Interviewer: The target is a TrkA family potassium uptake protein from the Terrabacteria group, possibly just one domain of it.

Its sequence is: MSQSLYILVVGCGRLGAALANRLSQLGHSVVVVDINEAAFRALSSDFGGFQQVGDAAELSVLRQADIHRADALLAVTGEDTLNLMVAQVARMVFQVSYRYRLADSLWIFVAR

The starting binder, a nanobody, is: EVQLVESGGGLVQAGGSLRLSCVASGIDIEDSRMAWYRQPPGNERDWVATIYGEKINYADSVKGRFTVSRDNAKNTLYLQMNSLEPEDTATYYCWDLWYRIWGQGTLVTVSS

Predicted structure:
């Protein structure tokens, strides 16, 4: 089996769902977090990952998503302030070492 | 040491039923994010179902026919497969997200 990564997607809007669906199709383990359970309707019926309802601003929500074991984190909530907060928590509290910015509202962190 | 051991596979006629077991050691399945996958002969591994806590999700191709359950006292995950079809022929694997481990698999063959 090719290398399977654990990827945490924070935000399940249009972009988050598209990323989660594609990453799952590529064989990665995906956990998607959104405060609004209805947002998960955007996930494909063949999405093989896990859904978690919760406020990503809360440390307990990120801990329940096993952020410390994530190979990558995508902060894609559509709210720049929340994305930045999640990015800081990932870096400072859970020692996720790398980040990549693809766009103003998208942050990717890759753990080493 | 963490191990997952699948069993219960075999040959069954179309329309029949089988129950697969995944006995886990070294982890507590009650608190784990676990999944069933299957690999048809000559094809890539396909997602079947996920379980975490009380949340269980199924691929469309098995929804209504397959049921996931667990026995926490035996630390065992089950896949009850009903109304089996020849396309369900595959090696079935259980998977644990935390340790990213697979079992050795159990072969299910559905004859027409």
């Amino acid at each position: 089996m090719s290398q399977s990564l654990y990827i945490l997607v924070v935000g399940c809007g249009r972009l988050g769902a598209a990323l989660a669906n594609r990453l799952s199709q590529l064989g990665h383990s995906v956990v998607v977090v959104d405060i609004n359970e209805a947002a998960f309707r955007a996930l494909s019926s063949d999405f093989g990952g896990f859904q978690q309802v919760g406020d990503a601003a809360e440390l307990s929500v990120l801990r329940q998503a096993d952020i410390h074991r994530a190979d990558a984190l995508l902060a894609v909530t559509g709210e720049d302030t929340l994305n930045l907060m999640v990015a800081q928590v990932a870096r400072m509290v859970f020692q996720v070492s790398y980040r990549y910015r693809l766009a103003d509202s998208l942050w990717i962190f890759v753990a080493r | 040491e963490v191990q997952l051991v699948e069993s219960g596979g075999g040959l069954v006629q179309a329309g029949g039923s089988l129950r697969l077991s995944c006995v886990a050691s070294g982890i507590d399945i009650e608190d784990s994010r676990m999944a069933w996958y299957r690999q048809p002969p000559g094809n890539e591994r396909d997602w079947v179902a996920t379980i975490y806590g009380e949340k269980i999700n199924y691929a469309d191709s098995v929804k209504g026919r397959f049921t996931v359950s667990r026995d926490n006292a035996k630390n065992t995950l089950y896949l009850q497969m009903n109304s089996l079809e020849p396309e369900d022929t595959a090696t079935y694997y259980c998977w644990d997200l935390w340790y990213r481990i697979w079992g050795q698999g159990t072969l299910v063959t559905v004859s027409s």

Where is the site?

Designer: It spans the target strands carrying Y6, S29, F50 and Q52, the loop from S45 to G49, and the stretch from Q64 to D71. Numbering is sequential along each chain, without antibody conventions. All structures and effects on binding here are computed, not measured.

Interviewer: The binder gets D to N at position 31 and W to F at 98. D31 has no lasting contact; W98 lies against target D66, H68 and R69. Help or hurt?

Designer: Neither, really, in the prediction, so the starting design remains the current lead. F98 loses H68 but keeps D66 and R69, suggesting a smaller ring suffices.

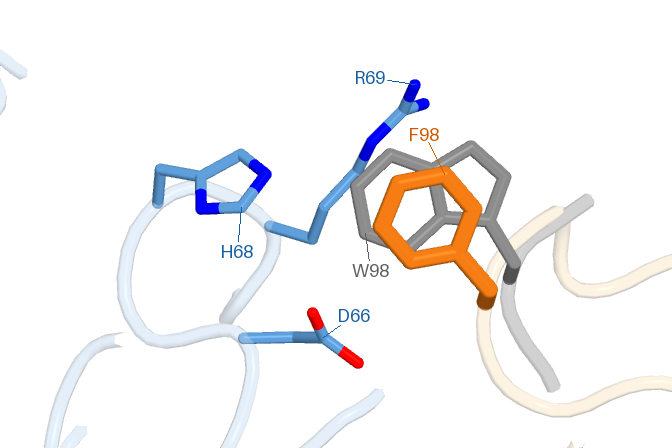
W to F at 98 by target D66, H68 and R69, with the old side chain gray, the new orange and target residues blue. Throughout, dashed lines are the polar contacts of just the one model drawn; the discussion ignores those that don't recur across predictions.

Interviewer: Would I to T at 56 with Y to G at 99 make the binder better? Neither original residue steadily touches the target.

Designer: Probably not; it looks worse, with no reliable docking. Lost contacts don't explain it, though the binder's own shape might be affected.

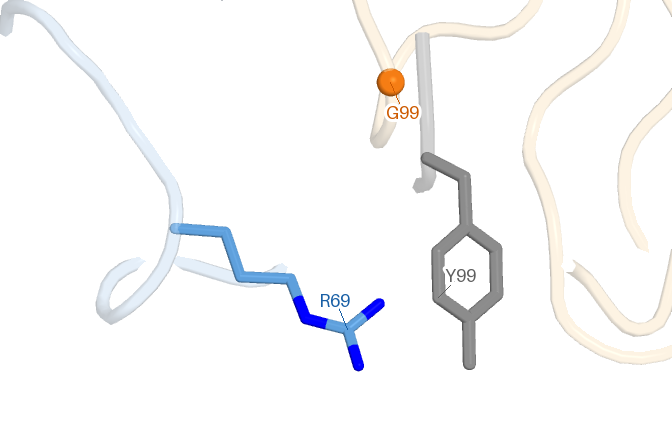
Y to G at 99, near target R69.

Interviewer: Should I prioritize R to S at 33 with W to F at 95? R33 rests on target F50, hydrogen-bonds to Q52 and the Q64 backbone, and salt-bridges D66. W95 grazes S29.

Designer: No; predicted binding falls sharply, and the placement becomes uncertain. Serine lacks arginine's reach and charge, a likely cause, though both positions change.

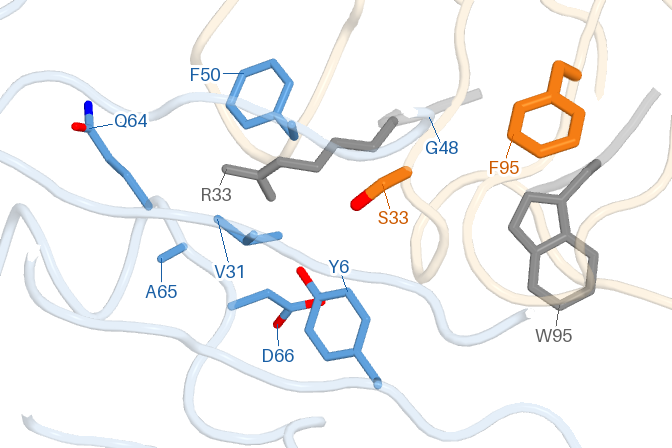
R to S at 33 and W to F at 95, near target F50, Q64 and D66.

Interviewer: Rank S to A at 32 plus W to F at 98 against the current lead. S32 makes no steady contact, while W98 meets target D66, H68 and R69.

Designer: The variant is predicted stronger and becomes the current lead. F98 keeps D66 and R69, adding a backbone hydrogen bond to R69. Binder Y52 now bonds to target Q64, and binder W95 meets target F50. A32 makes no steady contact, but might help by adjusting CDR1.

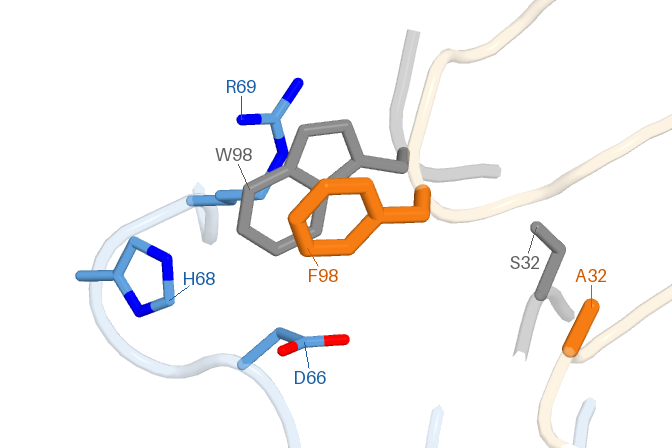
W to F at 98 and S to A at 32, with target D66, H68 and R69.

Interviewer: Classify I to L at 51 with R to H at 100. I51 brushes target F50. R100 contacts Y6, bonds to the R69 backbone and salt-bridges D71.

Designer: Strongly affinity-reducing, by prediction, with no dependable pose. Histidine is shorter and mostly neutral, so it probably cannot replace the salt bridge; L51 may also contribute.

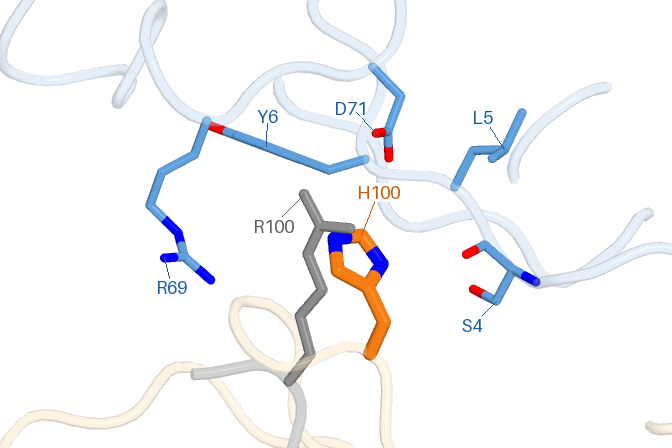
R to H at 100, near target Y6, R69 and D71.

Interviewer: Weaker or stronger with M to L at 34 and F to Y at 98? M34 skims target F50; F98 lies against D66 and R69, bonding to R69 through its backbone.

Designer: Neither, as modelled, so the lead stays. L34 still skims F50, and Y98 keeps the packing without the hydrogen bond. Another aromatic ring seems acceptable there.

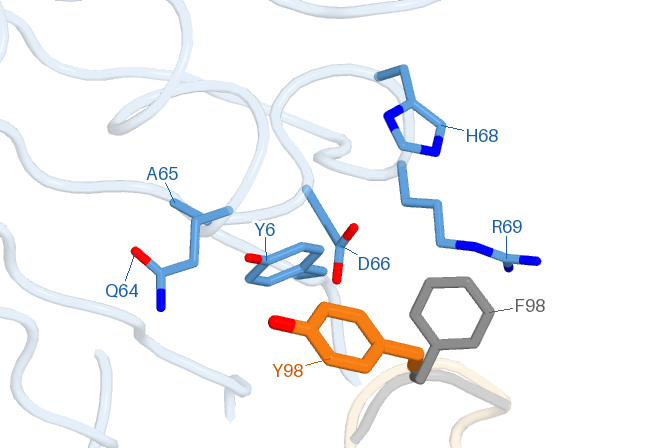
F to Y at 98, by target D66 and R69.

Interviewer: Would T to E at 50 with I to V at 51 help or hurt? Binder T50 sits against target F50, which I51 just reaches.

Designer: Hurt badly, the prediction says, and no clear binding arrangement emerges. A longer, charged side chain probably fits poorly against that nonpolar ring.

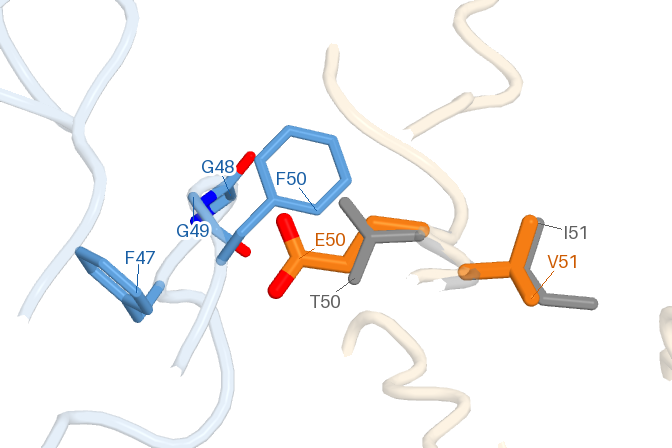
T to E at 50 and I to V at 51, overlaid on the lead's pose near target F47 to F50.

Interviewer: Would R to K at 33 with L to I at 97 improve things? R33 links target F50, Q52, Q64 and D66; L97 nestles against Y6 and F50.

Designer: Probably not; it looks far worse and fails to dock convincingly. Lysine keeps the charge but lacks arginine's flat, multiply bonding tip, and isoleucine branches closer to the backbone. Either could spoil the fit.

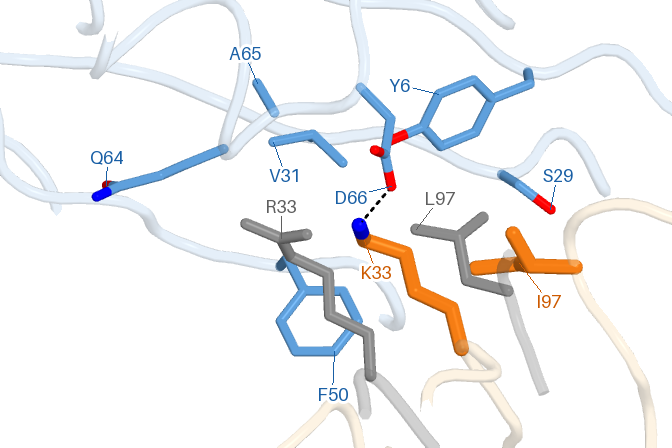
R to K at 33 and L to I at 97, near target Y6, F50 and D66.

Interviewer: Should I prioritize I to N at 51 with N to Q at 57? They lightly touch target F50 and Q51, respectively.

Designer: No; expected binding drops steeply, with no trustworthy pose. Such faint contacts explain little. Perhaps I51 supports CDR2 from within, where polar asparagine would be unwelcome.

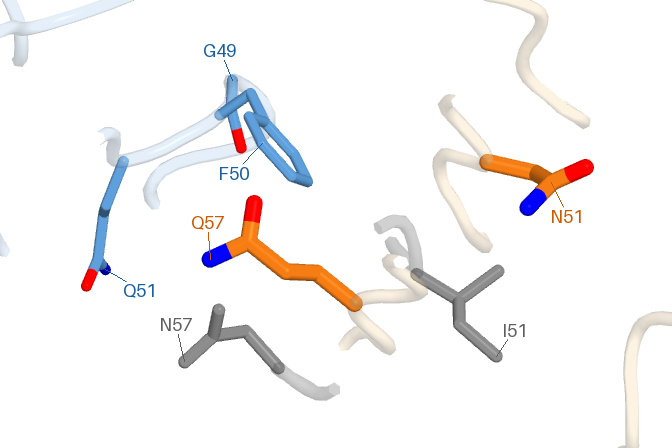
N to Q at 57 and I to N at 51, near target G49, F50 and Q51.

Interviewer: How does D to N at 31 with E to T at 54 rank against the lead? Neither original holds a target contact.

Designer: The variant is predicted stronger, and both mutations join the current lead. They remove negative charge, but neither new residue makes steady contact, so the interface doesn't explain the gain.

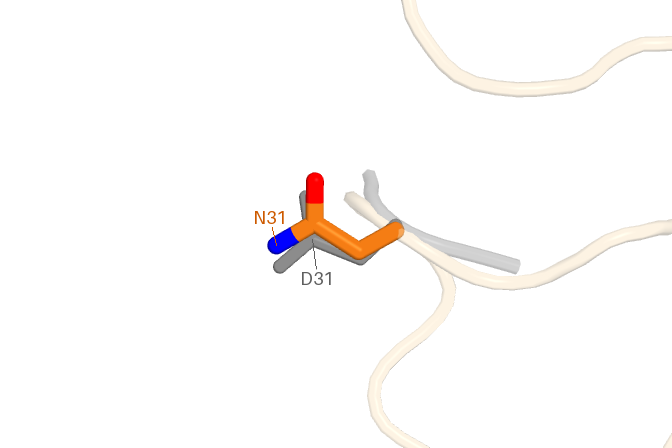
D to N at 31, with no target residue close enough to draw.

Interviewer: Classify T to L at 50 with Y to W at 52. Binder T50 contacts target F50, and Y52 hydrogen-bonds to Q64.

Designer: Predicted to be heavily affinity-reducing, with the docking unresolved. Both side chains grow, which may crowd the target strand around F50.

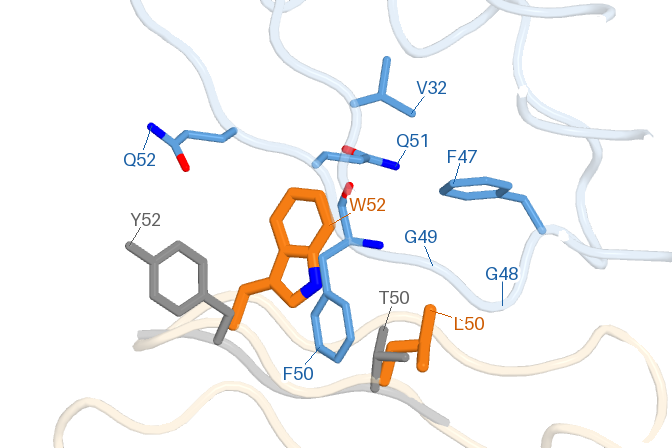
Y to W at 52 and T to L at 50, overlaid on the lead's pose near target F50 and Q52.

Interviewer: Weaker or stronger with R to Y at 33 and F to H at 98? R33 touches target V31, F50, Q52, Q64 and D66; F98 meets D66 and R69.

Designer: Much weaker, as computed. Y33 keeps the packing and hydrogen bonds but loses the D66 salt bridge, while H98 hydrogen-bonds to D66 and R69. Those new bonds apparently cannot make up for the lost charge pair or the less hydrophobic ring.

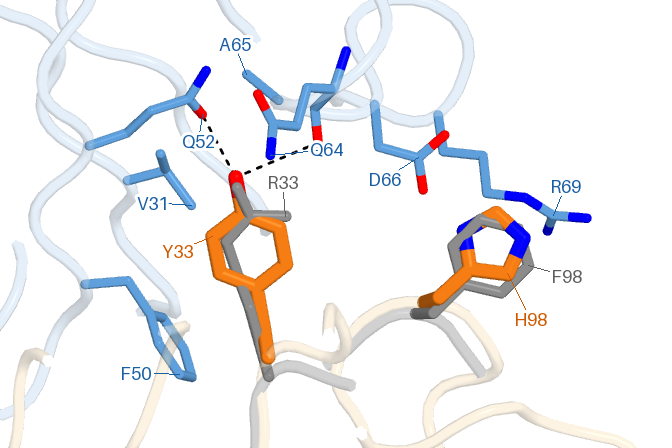
R to Y at 33 and F to H at 98, by target F50, Q52, D66 and R69.

Interviewer: Help or hurt: T to I at 50 and L to G at 97? Both originals lean on target F50, and L97 also on Y6.

Designer: A large predicted loss, without a credible pose. Glycine removes the side chain covering those rings, and isoleucine may be too bulky at 50.

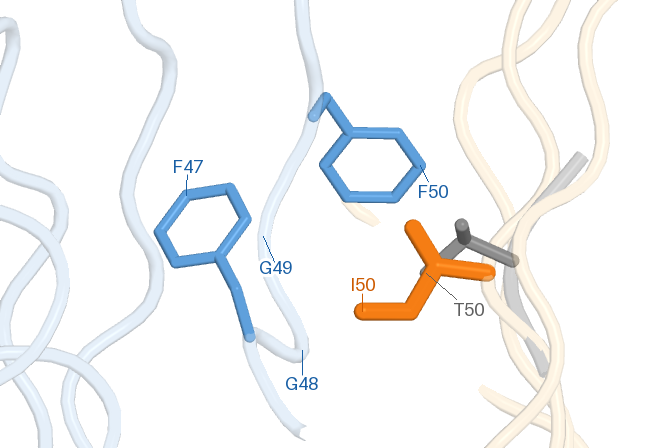
T to I at 50, overlaid on the lead's pose near target F47 to F50.

Interviewer: Would Y to H at 52 with F to N at 98 be better? Y52 bonds to target Q64, and F98 covers D66 and R69.

Designer: Probably not; it looks worse. H52 only grazes target F50 and Q52, and N98 hardly reaches D66 and R69. Losing the broad ring at 98 is a plausible cause.

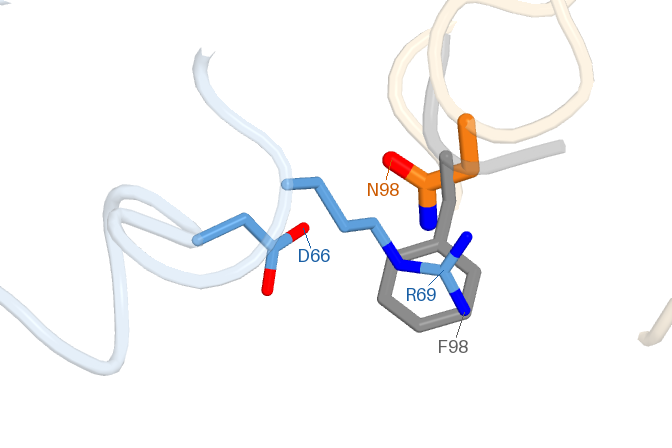
F to N at 98, by target D66 and R69.

Interviewer: Should I prioritize T to Y at 50 with F to Q at 98? T50 abuts target F50; F98 rests on D66 and R69.

Designer: No; modelled binding falls a long way, and the placement is unreliable. This again enlarges position 50 and removes the ring at 98, and either could be responsible.

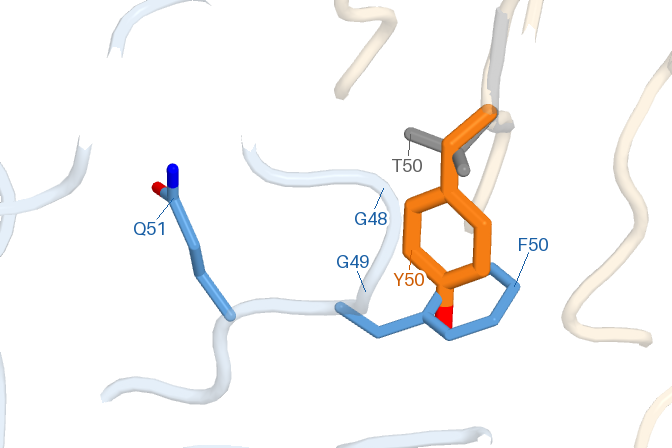
T to Y at 50, overlaid on the lead's pose near target G49, F50 and Q51.

Interviewer: Rank D to T at 28 with L to F at 97. D28 has no regular contact; L97 sits against target Y6 and F50.

Designer: The current lead is predicted to bind more strongly. F97 adds contacts with target S29, V30 and G49, but binder R33, Y52 and F98 lose hydrogen bonds to target Q52, Q64 and R69, respectively. The larger ring may shift the binder.

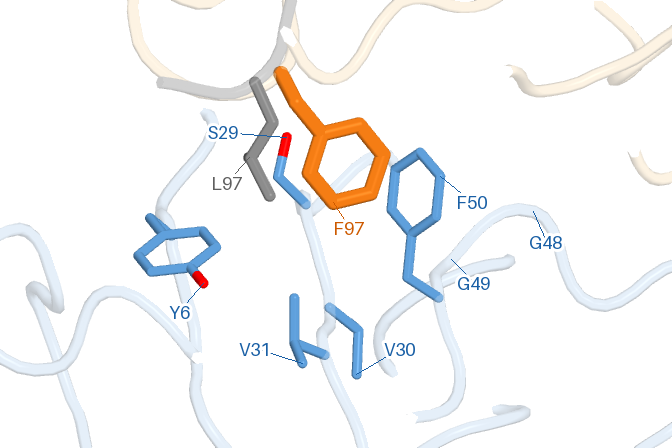
L to F at 97, among target Y6, S29, G49 and F50.

Interviewer: Classify Y to F at 52 with L to Y at 97. Y52 bonds to target Q64; L97 touches Y6 and F50.

Designer: Sharply affinity-reducing in the model. F52 trades its bond for packing against target F50. Y97 bonds to S29 and the G48 backbone but leaves Y6. Binder R33, D60 and F98 lose hydrogen bonds to target Q52, S45 and R69, again suggesting a ring at 97 displaces the interface.

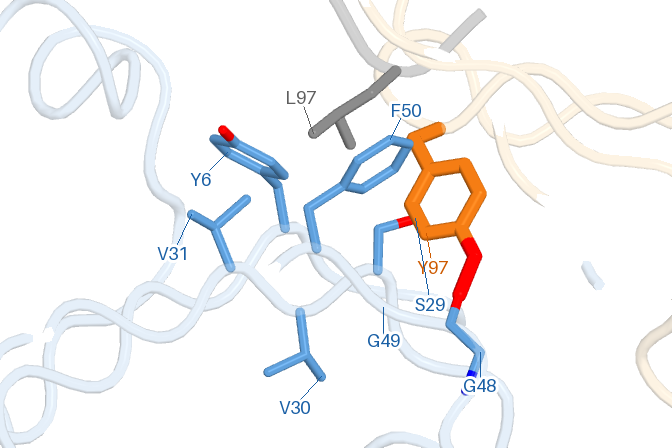
L to Y at 97, near target Y6, S29, G48 and F50.

Interviewer: Weaker or stronger with Y to H at 52 and Y to G at 99? Y52 bonds to target Q64, and Y99 has no stable contact.

Designer: Much stronger, by prediction, making it the current lead. H52 settles against target F50, and G99 brushes S4. Binder Y37 bonds to the target G48 backbone, and W95 contacts S4 and bonds to S29, though F98 loses its bond to R69. Shedding bulk may let the binder seat more closely. Each mutation fared worse with another partner, so context seems to matter.

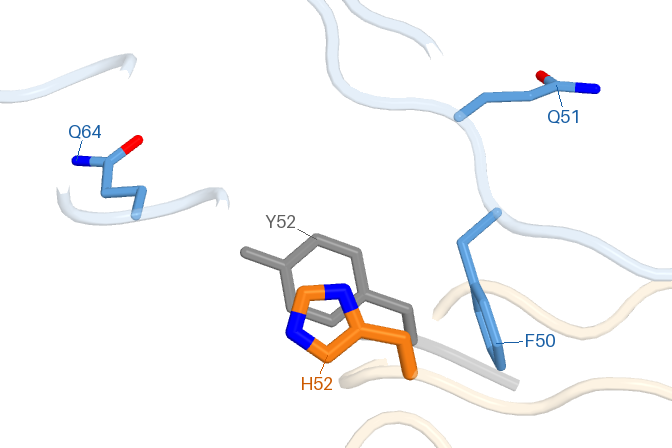
Y to H at 52, near target F50, Q51 and Q64.

Interviewer: Which design is best overall?

Designer: That one, predicted to be far better than the start, with a confidently modelled interface. It carries N31, A32, H52, T54, F98 and G99.

Its sequence is: EVQLVESGGGLVQAGGSLRLSCVASGIDIENARMAWYRQPPGNERDWVATIHGTKINYADSVKGRFTVSRDNAKNTLYLQMNSLEPEDTATYYCWDLFGRIWGQGTLVTVSS

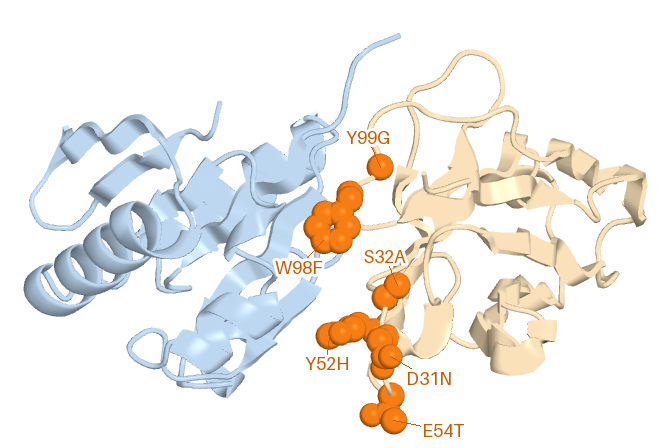
The final complex, target pale blue and binder pale orange, with side chains that differ from the start as orange spheres.

Interviewer: What does this target want from a binder?

Designer: The predictions favor surrounding target F50 with closely fitting side chains: small threonine at binder position 50, leucine at 97, and histidine at 52 when paired with G99. They favor arginines at 33 and 100, salt-bridging target D66 and D71 while making hydrogen bonds, and an aromatic ring at 98 against Y6, D66 and R69. Binder Y37, W47 and D60 hold the target's S45 to G48 loop, and W95 meets S4 and S29.

Mutations came in pairs, so individual blame is uncertain. Still, the predictions argue against replacing either arginine or I51, enlarging position 50, putting a ring or glycine at 97, or putting histidine or an amide at 98.